Our target is a heme-binding protein from Pseudomonadota: MTKNSYTSHSITHQAAARLIAEATAASERVGFEPVIAIVDAAGNLKAFERSDKSSYLAVNIAIDKAYTAASFGLTTAQWVDLLEDRGASNLRYVPRVMAAAGGFPIMEDGAIIGGLGISGGSWSQDQEAGEAALQAFGQ

We start from this antibody Fv, numbered sequentially along each chain: VH: QVQLVQSGAEVKKPGASVKVSCKASGYNFAVFLLHWVRQAPGQGLEWMGWILAYFDLTNYAQKVQGRVTMTADTSTSTAYMDLRSLRSDDTAVYYCARASYLLGLDVWGQGTTVTVSS VL: DIVMTQTPLSLSVTPGQPASISCKSSQSLVDSGTTTYLYWYLQKPGQPPQLLIYEVSNRASGVPDRFSGSGSGTDFTLKISRVEAEDVGIYYCMQYLQGRVTFGQGTKVEIK

Predicted complex (target, then binder):
């Protein structure tokens, strides 16, 4: 018979804490004051860390980068490219879509288990820190 | 486990069309880019384009622009590549491949041989 | 589109000896950040391609450490420290900048 539910997997608290530590260390090496957000597989905020000197605007940017990346198997840098397509350009007006580098799907066994968002640097700094953090995390 | 399973071999005449299917399992099919890549006999790999099923968005390689249509059925997690106005140089093995942001084209289908001959 | 040029196109290697494959891109593979979108694949006889190296130098899961990737800018190298019989096949470099894909011509590796 048809099931009314499905199983999904989401990043654990312990894994999220470890990834925040890696992203903080990576941001330090890159040289900026980060805001780091992690969302679970359903897009809900799971873990968050804000540097004292980070811009206030960077808070929601980090959260929305994480959300956007967890929604699809695309980084928010790849969203920038997607939105250049004429058929996709209006997606930038969808609430919470944050098409700016620094957002990443968190992957395990071929599935999205959450999202990572980093803000507070330039777009390239945010992307560099996030990639280094995910590489160190073991993704 | 992530898996892509393709339809069987096809033999076609020039001027006909072919539609190759690619059924995905083990992941959320609609939210990942799915690429199509072909390989003519004794030749290298040639990218044909991608589809993002959730938004029905496509991006095609210039060489096949105008002759290819990529579609998807999210209810069956199946992608389709339709190539029209076939020529003998379209003879190739056609692969579907899932893109992961980190790993590039990390999961490939088994390939579908399409032979175009008079 | 970005052109990927591999050299050599064919290698015949005595088992246990090293092999080196060069890949050159027509333009930088670094995006607006620092990510270099360069990948290496092995296609064994009768099989689809399989990922070996992602983002220049990172081995995919299950790939032996005798495979290593290096390079920057437009010049990239795949090295096999000791070629084994299971390494026979065609090696491709691939670029994935901005969601569009280009492959090198392939390098066929055979055992002498």

All the structures and binding outcomes here are computed predictions, and none has been measured at the bench.

In round one, heavy Val31 goes to Ile. The valine rests against target Phe72 and shares a backbone hydrogen bond with target Gly73. The predicted effect is negative, so the starting design remains our incumbent. The mutant cannot be placed reliably on the target, and we can only suspect that the extra bulk fits poorly.

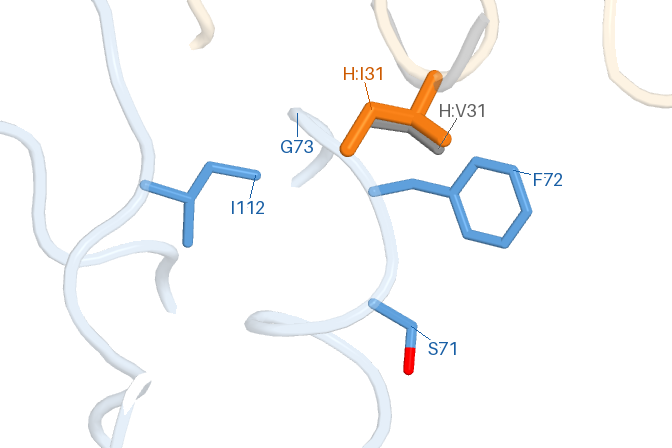
Heavy Val31 to Ile beside target Phe72 and Gly73, with the old side chain gray, the new one orange and target residues blue. Throughout, dashed lines are the polar contacts of just the one model drawn; only those that persist from model to model count as bonds in the text.

Round two takes that same heavy Val31 to Thr, along with light Asp31 to Tyr and light Ser32 to Gly. The two light residues graze target Gln127 and Ser124, respectively. Predicted binding is weaker, and the incumbent stays. Again the model is unsure where the antibody sits. A hydroxyl may suit target Phe72 less than a methyl does, but any of these mutations could be responsible.

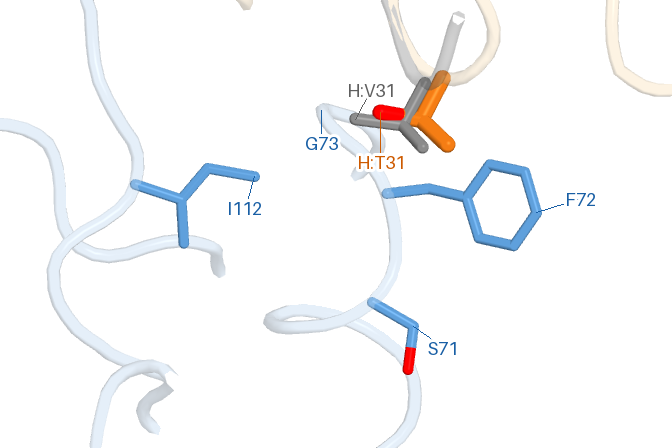
Heavy Val31 to Thr, near target Phe72 and Gly73.

Round three changes light Gly99 to Leu in CDR-L3, where the glycine has no lasting contact with the target. The modelled interface improves greatly, and this becomes the incumbent. The leucine lies against target Gln78, Asp81 and Leu82, and its backbone hydrogen-bonds to that aspartate. Heavy Trp50 and Asn59 also engage target Leu82 and Asp85, though some other heavy-chain contacts fade. The likely explanation is that a hydrophobic side chain now covers a patch of helix that glycine leaves bare.

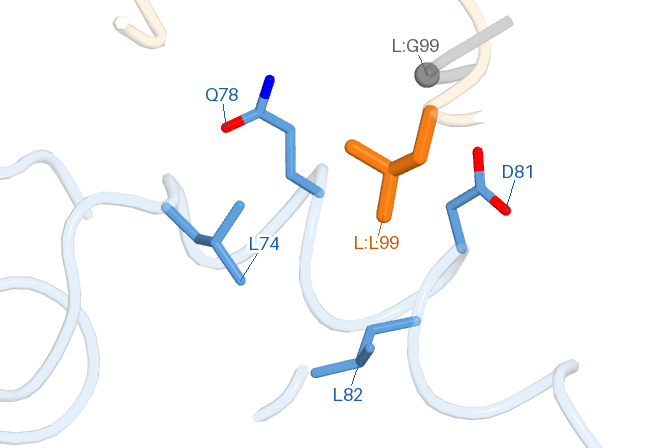
Light Gly99 to Leu, with target Gln78, Asp81 and Leu82.

In round four we pair light Leu99 to Tyr, on that helix, with heavy Leu102 to Lys in CDR-H3, where the leucine touches target Gln139. Predicted binding is much weaker, so both leucines stay. The lysine still reaches target Gln139. The tyrosine meets target Leu74 and hydrogen-bonds to the backbone of target Gln78, but gives up target Asp81 and Leu82. Its ring probably fits the helix less well, although the lysine may share the blame.

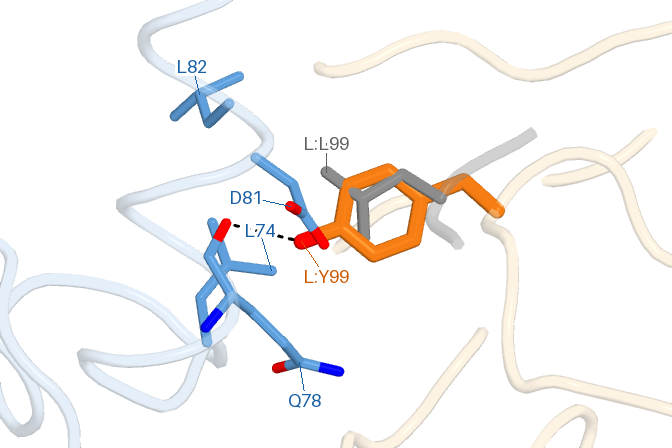
Light Leu99 to Tyr, among target Leu74, Gln78, Asp81 and Leu82.

Round five brings heavy Leu102 to Pro, heavy Gly104 to Pro and light Ser32 to Val. The leucine contacts target Gln139, the glycine has no regular partner, and the serine skims target Ala101, Ser124 and Gln127. The predicted effect is positive, and all three mutations carry forward. Light Val32 settles against target Ser124 and Gln127, while heavy Pro102 keeps target Gln139. Heavy Tyr101 gains target Phe104 but sheds other contacts. The prolines may stiffen CDR-H3, though we cannot separate their contribution from the valine's.

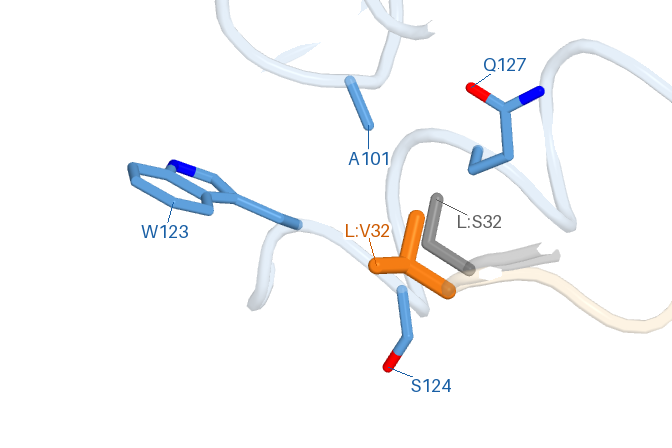
Light Ser32 to Val, beside target Ala101, Ser124 and Gln127.

Round six combines heavy Tyr54 to Thr in CDR-H2 with light Leu99 to Tyr. The old tyrosine leans on target Phe72, and the leucine on target Gln78, Asp81 and Leu82. This pair is predicted to impair binding, and we leave it behind. The threonine still touches target Phe72, but light Tyr99 holds only target Gln78. That again suggests leucine covers the helix better, without isolating the cause.

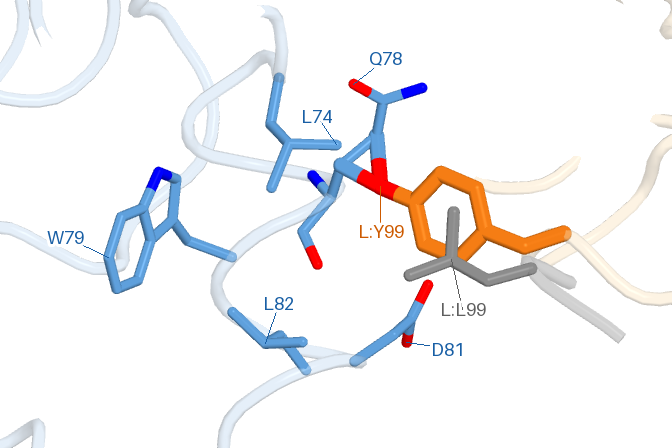
Light Leu99 to Tyr, shown with target Gln78, Trp79, Asp81 and Leu82.

Round seven alters two neighbors of target Phe72: heavy Val31 to Phe and heavy Tyr54 to Ala. The modelled interface deteriorates, and the incumbent stands. Both new residues still touch that ring, and the hydrogen bond to target Gly73 survives, so the contacts offer little explanation. Perhaps alanine buries too little surface, or phenylalanine crowds the site.

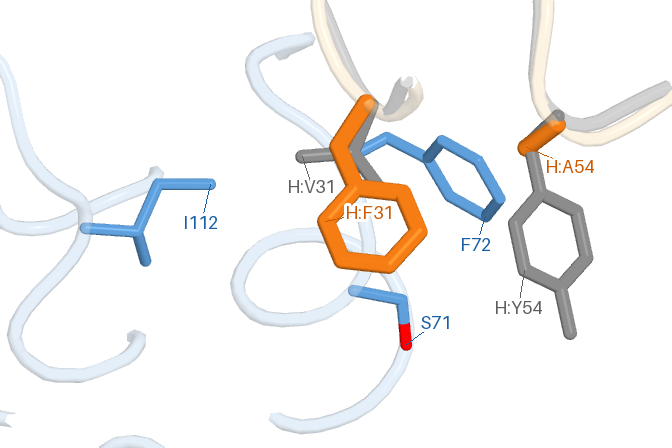
Heavy Val31 to Phe and heavy Tyr54 to Ala, around target Phe72.

In round eight we have heavy Leu52 to His, heavy Leu57 to Gln and light Leu99 to Pro. On the target, the first leucine touches Phe72 and Leu82, the second Gly87 and Ala88, and the third Gln78, Asp81 and Leu82. The predicted effect is strongly negative, and nothing is kept. There is no trustworthy bound structure to inspect. Plausibly, polar side chains suit this greasy surface poorly, and proline may distort CDR-L3.

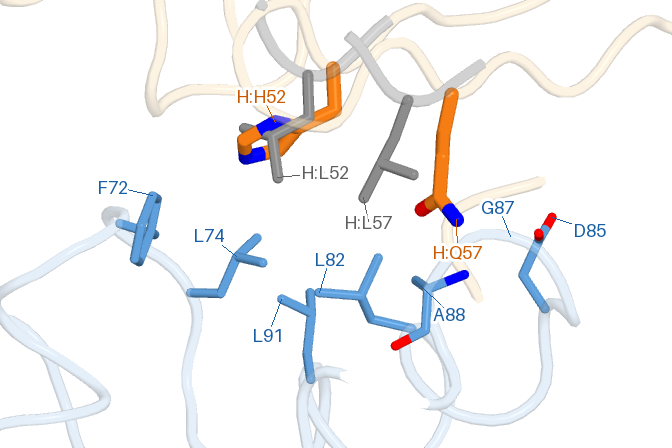
Heavy Leu52 to His and heavy Leu57 to Gln, with target Phe72, Leu82, Gly87 and Ala88.

Round nine tries heavy Val31 to Ile, light Gly33 to Asn and light Tyr96 to Trp. The valine sits at target Phe72 and Gly73, the glycine brushes the target helix around Gln127, and the tyrosine just reaches target Gln78. Predicted binding is weaker, leaving the incumbent in place. Isoleucine keeps the valine's contacts, asparagine meets target Ala101 and Gln127, and tryptophan stays marginal. Elsewhere, heavy Leu52 loses target Phe72, and light Glu55 approaches the like-charged target Glu131. Such indirect shifts may account for the loss.

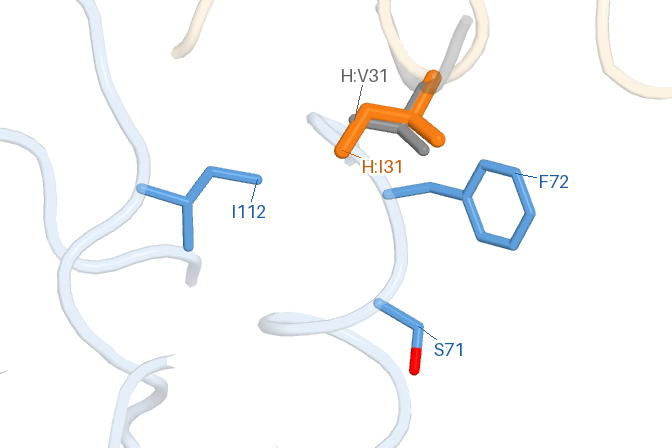
Heavy Val31 to Ile, with target Ser71, Phe72 and Ile112.

Round ten makes light Tyr37 to Ser and light Gln98 to Lys. The tyrosine hydrogen-bonds to target Glu131, while the glutamine only grazes target Asp81. Together they are predicted to improve binding, giving us a new incumbent. The serine makes no lasting contact, but the lysine forms salt bridges with target Asp81 and Glu84. Matching that acidic patch probably outweighs the lost hydrogen bonds, including those from light Tyr37 and Leu99, though neither mutation is tested alone.

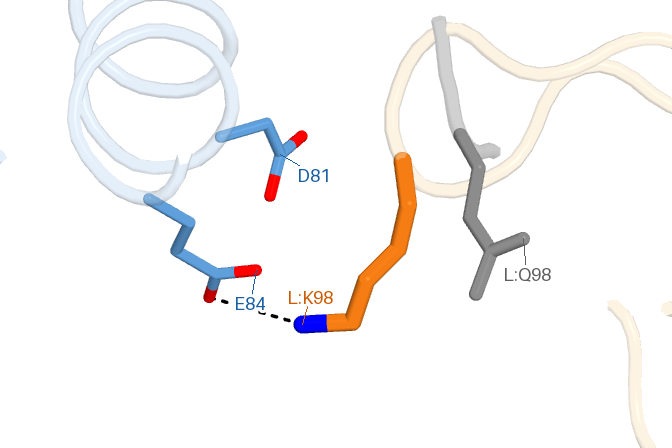
Light Gln98 to Lys, facing target Asp81 and Glu84.

Round eleven involves heavy Phe32 to Thr, heavy Tyr101 to Trp and light Thr34 to Arg. On the target, the phenylalanine covers Gly73, Met107 and Ile112, the tyrosine covers Thr75, Phe104 and Pro105, and the threonine skims Glu128. The modelled interface deteriorates sharply, so we keep the incumbent. Heavy Thr32 loses hold of the target, while the tryptophan trades target Pro105 for Glu131 and Leu134. The arginine gains a salt bridge to target Glu128, apparently too little to offset the disturbed aromatic packing.

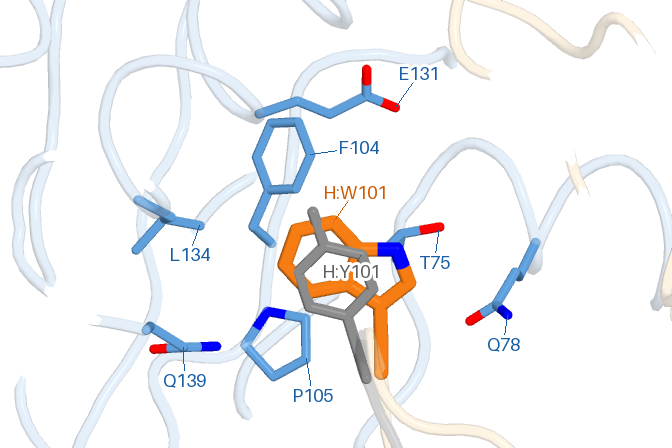
Heavy Tyr101 to Trp, among target Thr75, Phe104, Pro105, Glu131 and Leu134.

Round twelve takes heavy Tyr54 to Phe and heavy Thr58 to Ser. The tyrosine lies on target Phe72, and the threonine brushes target Asp85. The predicted effect is about neutral, and the incumbent is retained. Both contacts persist, and heavy Phe55 picks up target Trp79. The tyrosine's hydroxyl therefore seems dispensable.

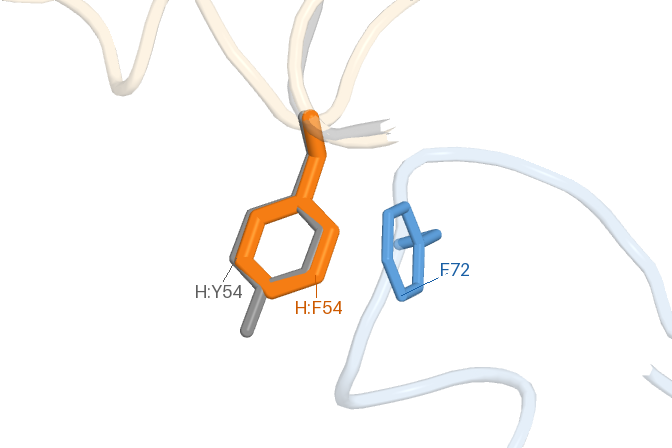
Heavy Tyr54 to Phe, next to target Phe72.

Round thirteen offers heavy Leu103 to Ser, light Val30 to Leu and light Val32 to Gly. Only light Val32 has steady partners, now target Ala101 and Gln127. Predicted binding is essentially unchanged, and so is our incumbent. The glycine merely skims target Ser124. This hints that the valine's packing matters little, and that the prolines may explain more of the gain in round five.

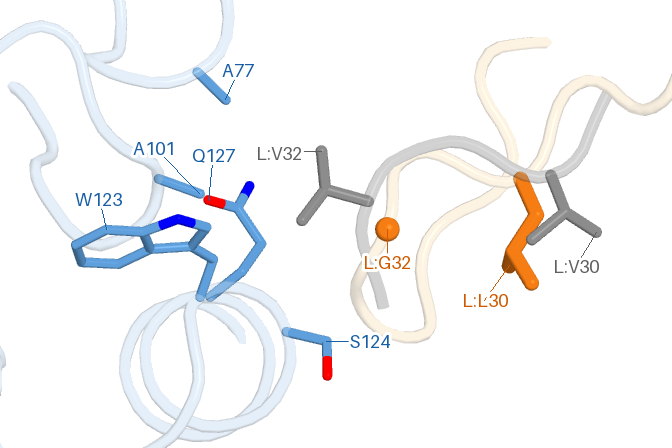
Light Val32 to Gly and light Val30 to Leu, near target Ala101, Ser124 and Gln127.

In round fourteen we make heavy Phe32 to Val, heavy Thr58 to Pro and, in the framework, light Tyr54 to Thr. The phenylalanine spans target Gly73, Met107 and Ile112, while the others lightly touch target Asp85 and Gln139, respectively. The predicted effect is negative, and the set is dropped. The proline stays marginal, neither the valine nor the new threonine holds the target, and light Lys98 loses target Glu84. As in round eleven, a short side chain at heavy position 32 seems unable to reach the hydrophobic patch.

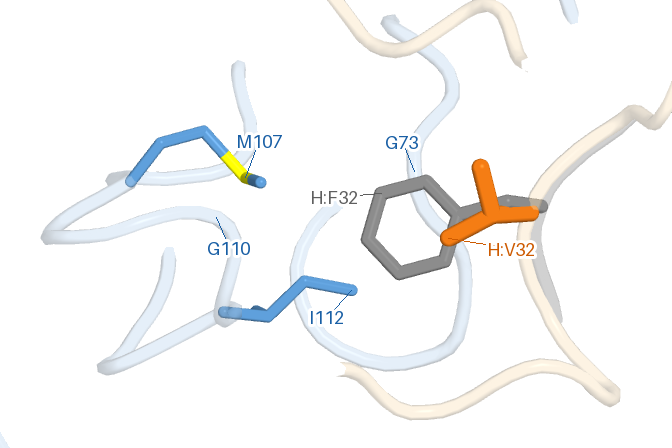
Heavy Phe32 to Val, with target Gly73, Met107 and Ile112.

The best design overall is thus the incumbent from round ten, with far stronger predicted binding than the start. It carries heavy Pro102 and Pro104, and light Val32, Ser37, Lys98 and Leu99.

Here is its sequence: VH: QVQLVQSGAEVKKPGASVKVSCKASGYNFAVFLLHWVRQAPGQGLEWMGWILAYFDLTNYAQKVQGRVTMTADTSTSTAYMDLRSLRSDDTAVYYCARASYPLPLDVWGQGTTVTVSS VL: DIVMTQTPLSLSVTPGQPASISCKSSQSLVDVGTTTSLYWYLQKPGQPPQLLIYEVSNRASGVPDRFSGSGSGTDFTLKISRVEAEDVGIYYCMQYLKLRVTFGQGTKVEIK

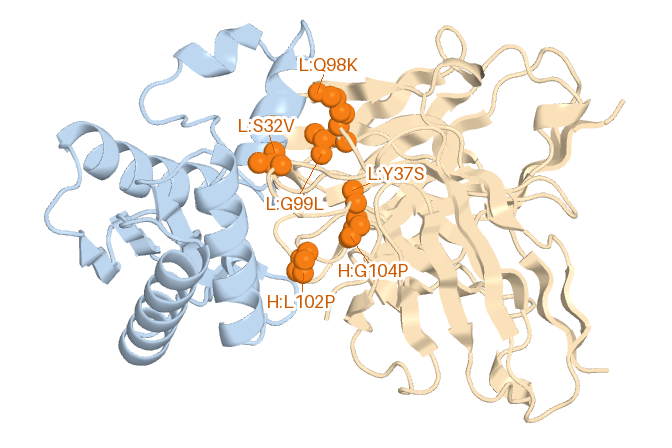
The whole final complex, with the target pale blue, the binder pale orange and side chains that differ from the start as orange spheres.

So what does this target want? Most clearly, the predictions favor leucine at light 99, against target Gln78, Asp81 and Leu82. From combined mutations, they also favor a positive charge at light 98, facing target Asp81 and Glu84, and perhaps prolines at heavy 102 and 104. They favor keeping heavy Phe32 on target Met107 and Ile112, and heavy Tyr101 on target Phe104 and Pro105. Across target Phe72, Leu82 and Ala88, they prefer a compact valine at heavy 31, an aromatic ring at heavy 54 and leucines at heavy 52 and 57.

The predictions argue against enlarging heavy 31. More tentatively, because these mutations come in groups, they discourage shrinking heavy 32, making the CDR-H2 leucines polar, and putting tyrosine or proline at light 99.